How can a binder cover a greasy patch that is ringed with charge? This site, on an XRE family transcriptional regulator from Eubacteriales, sets helical leucines and a methionine among lysines, beside a strongly basic N-terminal stretch. Burying the nonpolar surface is favorable, but nearby charged groups need either water or a partner. The binder is a nanobody. All structures and outcomes here are computed predictions, not experimental measurements.

Target sequence: MKRRINNKRMFELMKKHCRGNYNLFGRELGVDPAHLYRFLNTGVGGGKKMLLALMKYCERHNLNFSYYLESD

Starting nanobody: QVQLVESGGGLVQAGGSLRLSCAASGFTSSDYIMAWFRRAPGKEREFVAAIDASGGSTFYTDSVKGRFTISRDHAKNTVSLQMNSLRPEDTAVYYCAAFDDDDDDSVFFAYWGQGTRVTVSA

Backbone model:
Amino acid sequence: MKRRINNKRMFELMKKHCRGNYNLFGRELGVDPAHLYRFLNTGVGGGKKMLLALMKYCERHNLNFSYYLESD
Amino acid sequence: QVQLVESGGGLVQAGGSLRLSCAASGFTSSDYIMAWFRRAPGKEREFVAAIDASGGSTFYTDSVKGRFTISRDHAKNTVSLQMNSLRPEDTAVYYCAAFDDDDDDSVFFAYWGQGTRVTVSA
């Protein structure tokens, strides 16, 4: 079954925790800021690599990773 | 056809231990992120632990760090969750999950098992 990272909730995370700064959030995630920009604004590039980056970020910041997955 | 089957659930007193196992079939597991999620009564499914496909990097939700250990046996195509120092709040149905990319790397596939129940009594 196909699932997506909820890019809107992840965008809200960047606004709240990184002041809406793609370069800062990209560094915190360990992903290229241009890739992050495209994903957060279009949903493109939300595959396994982005999923792992978000898992690591959530672990480091004690966030609920499940909140950032789209529901069925 | 992808299948994930959990086992090892049961009733245990607080402070006790359980080891959950997830047998995977119908796919080559080396490229999948394997994970455990749990669902307590009346709550949404929440992330517990994951293990990266090839590197073996592990990730845990804060409430289980130091108590739970995820591991993988590539030869048996299984993933396990060793749960120590169990607490009543760990009571839930535990689900095995596998994640992979789609063809265009725009979304991911999520595969789920049927779940195994863990009850931790005070």

Numbering runs sequentially along each chain, not by an antibody scheme. Mutations are always in the nanobody, and each trial is compared with the working design, the best so far.

## Trial 1: Position 59

In CDR2, Phe59 rests against target Leu52, Lys56 and Glu59. What does Phe59Val do?

The rank is essentially unchanged, and Phe59 stays. Valine trades target Leu52 for Met55 while still reaching Lys56 and Glu59, so a smaller nonpolar group apparently suffices here.

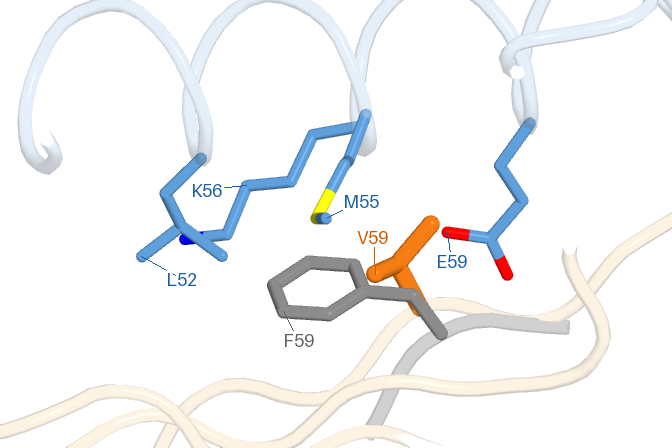
Phe59Val, with the old side chain gray, the new one orange, and target Leu52, Met55, Lys56 and Glu59 blue. Here and below, any dashes link polar atoms that lie close in one sampled model; the text goes by what most predictions agree on, which may be fewer bonds.

## Trial 2: Positions 33, 108 and 109

Ile33 in CDR1 touches target Lys48 and Leu52. In CDR3, Phe108 lies among target Arg3, Arg4, Ile5, Leu51 and Leu69, and Phe109 meets target Lys2. How does Ile33Trp/Phe108Asp/Phe109Ile fare?

It ranks far lower and is dropped. No reliable bound arrangement emerges. Placing a carboxylate near target Ile5 and Leu51 may be costly, though any of the mutations could be responsible.

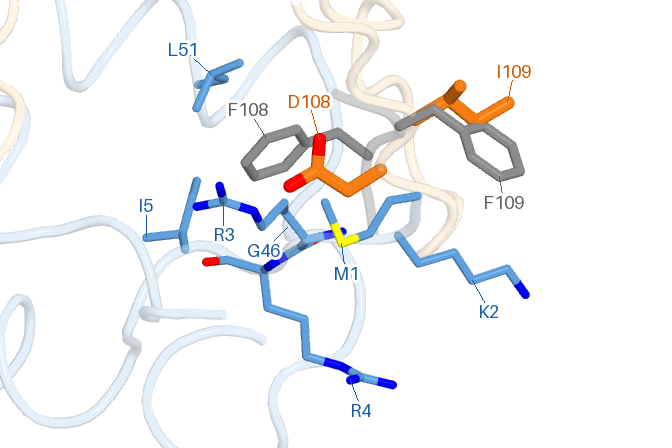
Phe108Asp/Phe109Ile laid onto the earlier pose, near target Lys2, Arg3, Ile5 and Leu51.

## Trial 3: Three aspartates

Asp31 in CDR1 and Asp101 in CDR3 hydrogen-bond to target Lys48, while Asp105 grazes target Gly45 to Gly47. What follows from Asp31Gln/Asp101Ser/Asp105Leu?

Predicted binding holds about level, and the aspartates stay. Gln31 loses its hydrogen bond, Ser101 keeps its own, and Leu105 bonds backbone to backbone with target Gly46 and Gly47. Gains and losses may cancel.

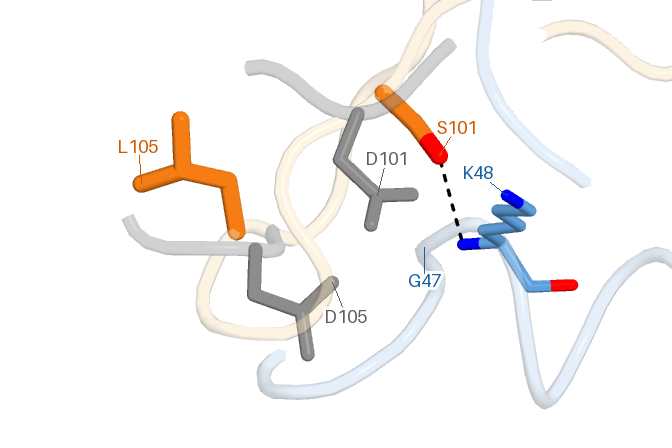
Asp101Ser/Asp105Leu beside target Gly47 and Lys48.

## Trial 4: Position 105

Asp105 only skims the target's glycine loop. Does Asp105Pro matter?

It is predicted to boost binding and joins the working design. Proline contacts target Val44 and makes backbone hydrogen bonds with target Gly45 and Gly46. Its ring may steady CDR3 in a shape that fits this loop.

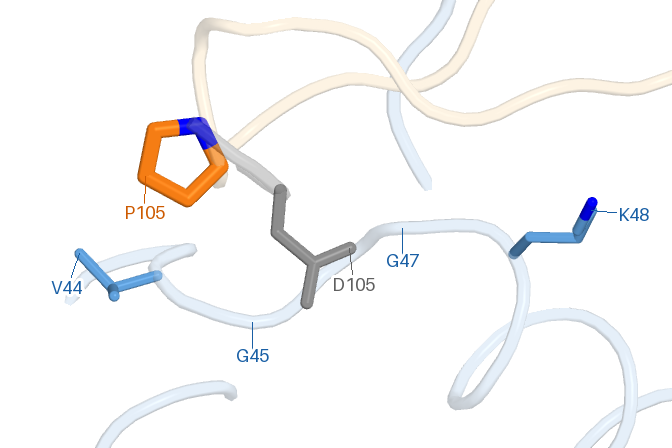
Asp105Pro with target Val44, Gly45, Gly47 and Lys48.

## Trial 5: Positions 52, 57 and 105

In CDR2, Asp52 touches target Leu52 and Ser57 has no steady partner. Pro105 sits against target Val44. Where does Asp52Gln/Ser57Lys/Pro105Asp land?

It ranks higher, and all three mutations carry forward. Gln52 still touches target Leu52, Lys57 approaches the like charge of target Lys56, and Asp105 lets go of the loop. Elsewhere, binder Asp31 and Asp101 gain salt bridges to target Lys48. These, with the removal of a charge beside the leucine, may outweigh the losses.

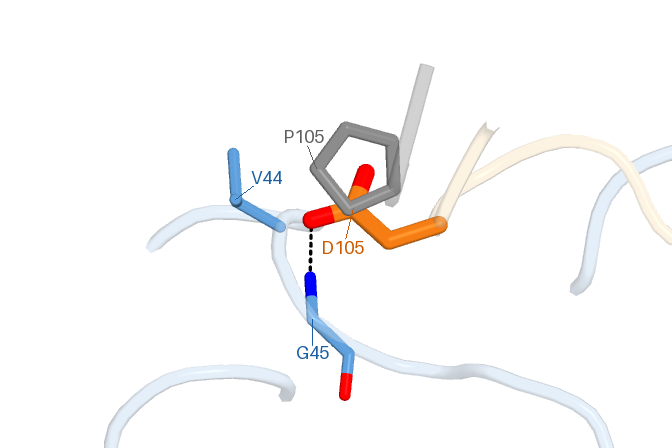
Pro105Asp near target Val44 and Gly45.

## Trial 6: Position 52

Gln52 lies against target Leu52. What happens with Gln52Glu, similar in shape but charged?

Predicted binding is sharply diminished, so glutamine stays. Glu52 forms a salt bridge with target Lys56, but binder Asp31 and Asp101 lose theirs to target Lys48. The new pair probably cannot repay that loss and the cost of holding a charge against leucine.

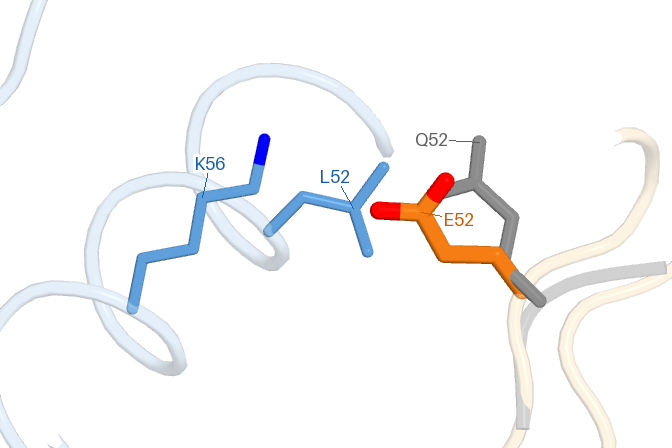
Gln52Glu with target Leu52 and Lys56.

## Trial 7: Position 31

Asp31 holds target Lys48 through a salt bridge and a backbone hydrogen bond. What is the effect of Asp31Ser?

The variant ranks lower and is set aside. Serine keeps the backbone bond and adds a side-chain hydrogen bond, but a neutral hydroxyl seems a poor replacement for an established salt bridge.

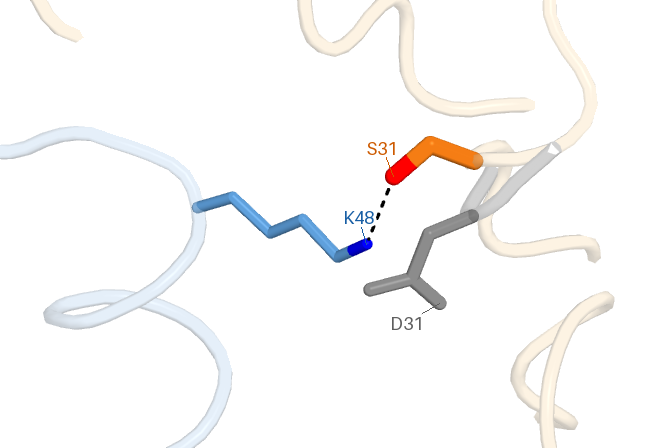
Asp31Ser next to target Lys48.

## Trial 8: Positions 99, 105 and 108

In CDR3, Phe99 touches target Lys48 and Leu51, and Asp105 has no lasting contact. Phe108 bonds to the backbone of target Arg3 and contacts its neighbors Arg4 and Ile5, plus Gly47 and Leu51. How does Phe99Tyr/Asp105Pro/Phe108His compare?

It is predicted to boost binding greatly and becomes the working design. Tyr99 and His108 hydrogen-bond to the target backbone at Lys48 and Ile5 respectively, and both still touch target Leu51. Pro105 merely brushes the glycine loop. Polar rings plausibly suit a surface mixing nonpolar side chains with exposed backbone, although the individual contributions cannot be separated.

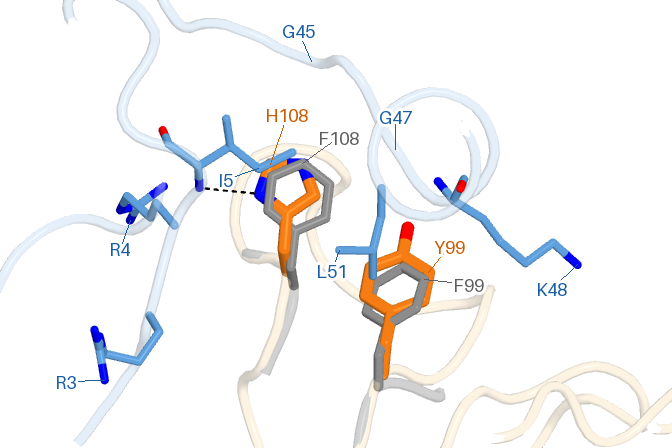
Phe99Tyr/Phe108His among target Arg3, Ile5, Lys48 and Leu51.

## Trial 9: Positions 59, 99 and 101

Phe59 covers target Leu52, Met55 and Lys56, while Tyr99 and Asp101 make polar contacts with target Lys48. What comes of Phe59Leu/Tyr99Phe/Asp101Leu?

It ranks much lower and is discarded, with no dependable placement on the target. Depriving target Lys48 of a hydroxyl and a carboxylate is a plausible cause.

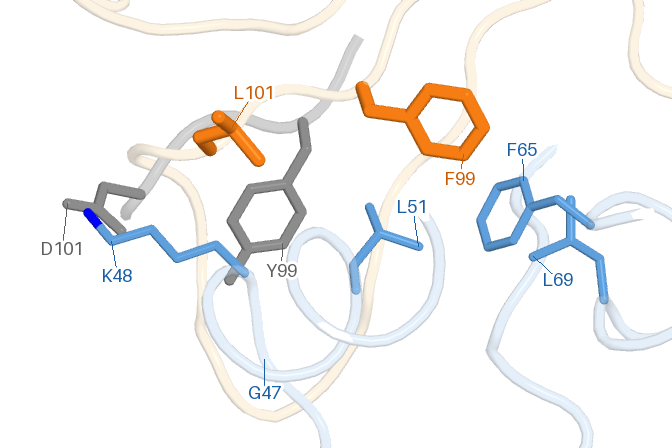
Tyr99Phe/Asp101Leu near target Gly47, Lys48 and Leu51.

## Trial 10: Positions 107, 108 and 110

Val107 touches target Lys2, His108 bonds to target Arg3 and Ile5, and Ala110 grazes target Met1 and Lys2. What does Val107Asn/His108Met/Ala110Leu bring to CDR3?

It is predicted to diminish binding and is not kept. Asn107 shifts to target Gly46 and Gly47, Met108 to target Lys2 and Arg4, and Leu110 meets target Lys2. Losing the histidine's hydrogen bonds likely contributes.

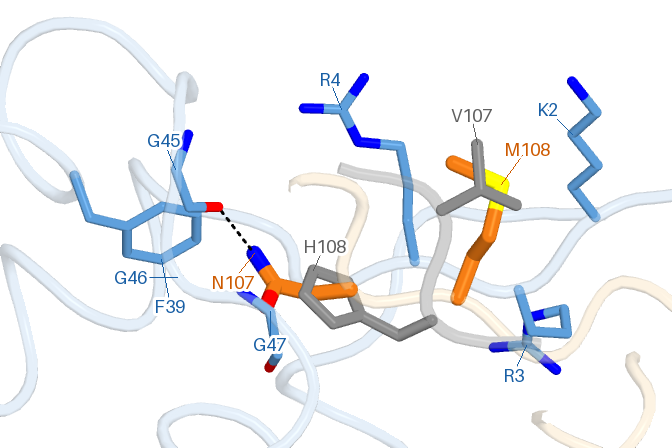
Val107Asn/His108Met with target Lys2, Arg4, Gly46 and Gly47.

## Trial 11: Position 52 revisited

Gln52 still rests on target Leu52, but CDR3 has changed since trial 6. How does Gln52Glu do now?

Again it ranks far lower, and glutamine remains. Glu52 touches the leucine without gaining a salt bridge, and binder Asp31 loses its bridge to target Lys48. The repeat suggests that negative charge itself is unwelcome here.

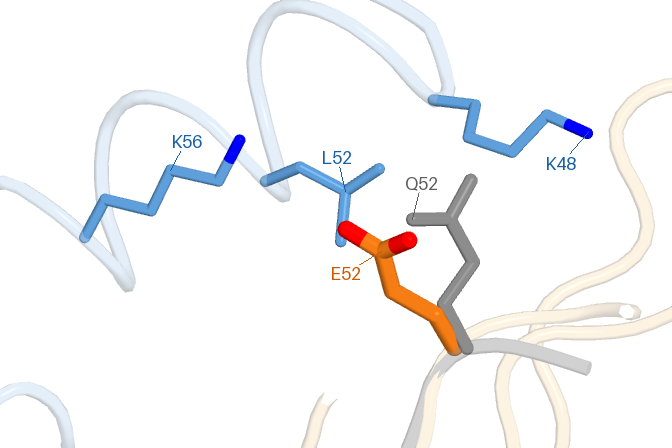
Gln52Glu with target Lys48, Leu52 and Lys56.

## Trial 12: Positions 31, 59 and 108

Asp31 pairs with target Lys48, Phe59 covers target Leu52, Met55 and Lys56, and His108 bonds to target Ile5. What results from Asp31Tyr/Phe59His/His108Val?

Predicted binding is greatly diminished, and the working design stands. Tyr31 hardly reaches its lysine, His59 leaves the leucine and bonds to target Glu59, and Val108 touches target Ile5 without a hydrogen bond. New CDR3 contacts with target Arg4 apparently fail to compensate.

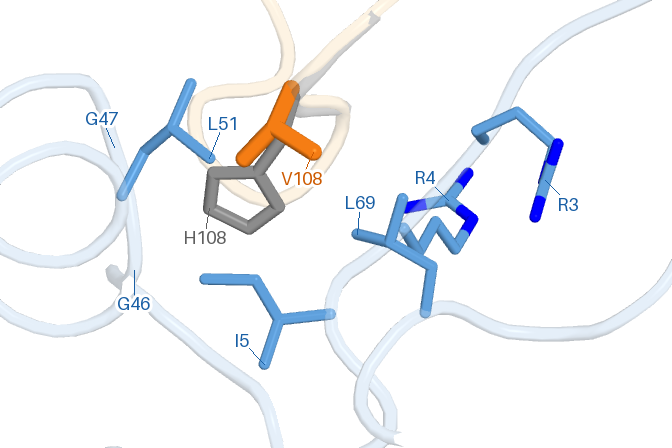
His108Val among target Arg3, Arg4, Ile5 and Leu51.

## Trial 13: Positions 59, 108 and 109

Phe59 lies over target Leu52 and Met55. His108 and Phe109 bond to the backbone of target Arg3 and touch target Leu51, with Phe109 also reaching target Phe65. How does Phe59Arg/His108Phe/Phe109Gln rank?

It falls far lower and is rejected, its binding geometry uncertain. Earlier working designs carry Phe108, so suspicion rests more on arginine near target Lys56 and glutamine in a nonpolar spot.

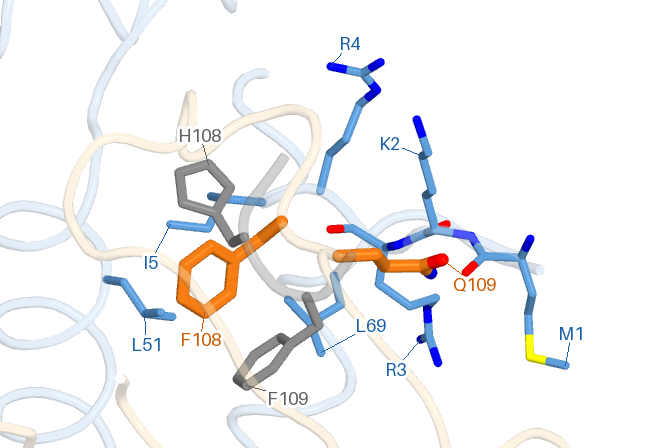
His108Phe/Phe109Gln laid onto the earlier pose, near target Arg3, Ile5 and Leu51.

## Trial 14: Positions 33, 99 and 101

Binder Ile33, Tyr99 and Asp101 all contact target Lys48. What does Ile33Lys/Tyr99Asp/Asp101Tyr do?

It is predicted to diminish binding severely and is dropped. No trustworthy complex emerges, but putting charges in place of side chains that cover target Leu51 and Leu52 could explain the decline.

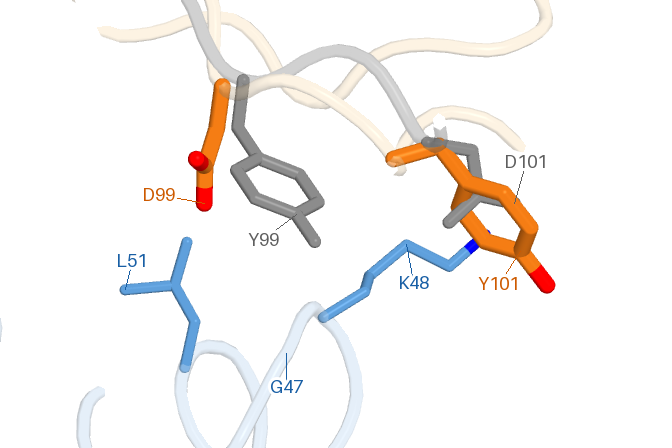
Tyr99Asp/Asp101Tyr laid onto the earlier pose, beside target Gly47, Lys48 and Leu51.

## Trial 15: Three aromatic rings

Phe59 touches target Leu52 and Met55, Tyr99 bonds to target Lys48, and Phe109 meets target Leu51 and Phe65. What about Phe59Tyr/Tyr99Leu/Phe109Tyr?

This variant ranks much lower and is left behind. It cannot be placed with confidence. Leu99 lacks tyrosine's ring and hydroxyl, and the hydroxyls added elsewhere may find no partners.

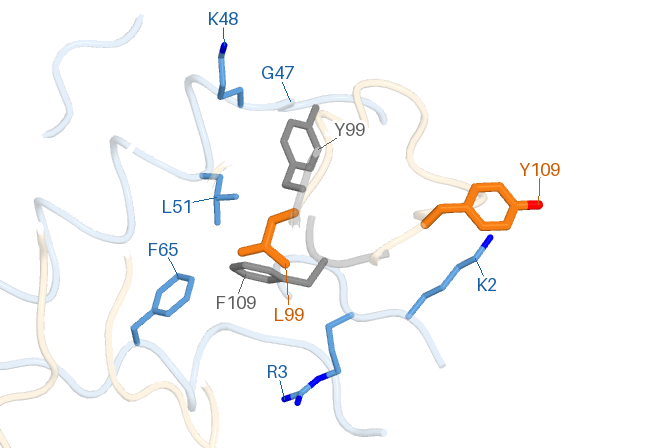
Tyr99Leu/Phe109Tyr laid onto the earlier pose, near target Lys48, Leu51 and Phe65.

## Trial 16: Positions 104, 105 and 110

In CDR3, Asp104 has no steady partner, Pro105 brushes target Gly46 and Gly47, and Ala110 grazes target Met1 and Lys2. Does Asp104Gln/Pro105Ser/Ala110Ile make a difference?

It ranks lower and is not adopted. Gln104 stays free, Ser105 skims target Gly47, and Ile110 meets target Lys2. These contacts explain little, though binder Tyr99 and Asp101 lose some packing, perhaps because the loop loosens without proline.

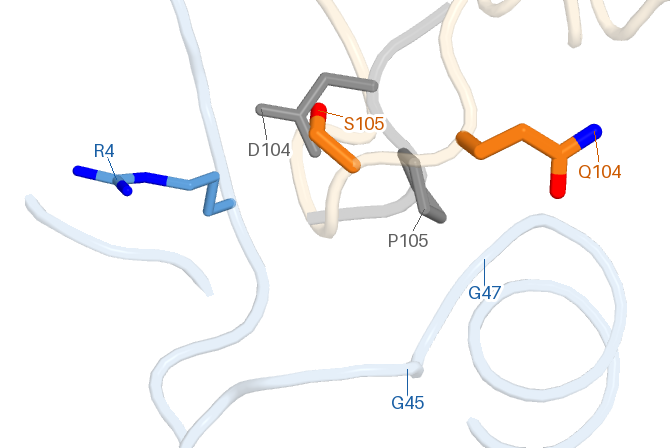
Asp104Gln/Pro105Ser with target Arg4, Gly45 and Gly47.

## The resulting design

The best design comes from trial 8 and ranks far higher than the start. It carries Asp52Gln/Ser57Lys/Phe99Tyr/Asp105Pro/Phe108His, and its interface is predicted with confidence.

Final nanobody: QVQLVESGGGLVQAGGSLRLSCAASGFTSSDYIMAWFRRAPGKEREFVAAIQASGGKTFYTDSVKGRFTISRDHAKNTVSLQMNSLRPEDTAVYYCAAYDDDDDPSVHFAYWGQGTRVTVSA

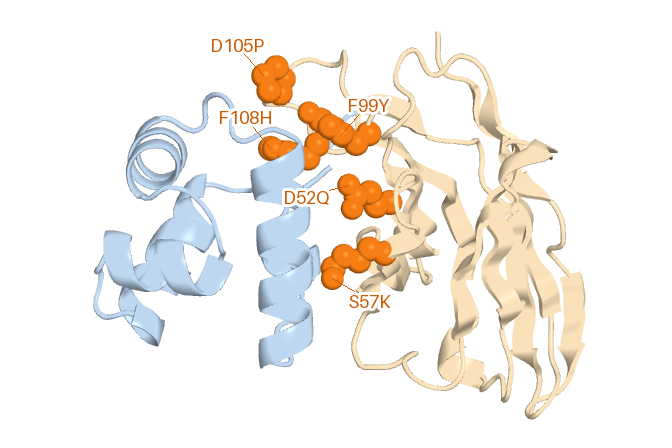
The final complex, with the target pale blue, the binder pale orange and side chains that differ from the start as orange spheres.

## What this target wants

The predictions favor surrounding target Lys48 with carboxylates at binder positions 31 and 101, alongside nonpolar Ile33. They favor rings that can both pack and hydrogen-bond at 99 and 108, proline at 105, and neutral glutamine at 52. Binder Phe109 covers target Leu51 and Phe65, and joins His108 in pairing with the backbone of target Arg3. Position 59 suits a nonpolar side chain, either phenylalanine or, in the starting design, valine. Framework Phe37 and Phe47 extend the nonpolar contact but are untested.

The clearest thing to avoid is glutamate at binder position 52, and giving up the Asp31 salt bridge also lowers predicted binding. Combined mutations suggest, less directly, avoiding charges at 33, 59, 99 and 108. An added salt bridge need not help when it comes at the expense of established contacts.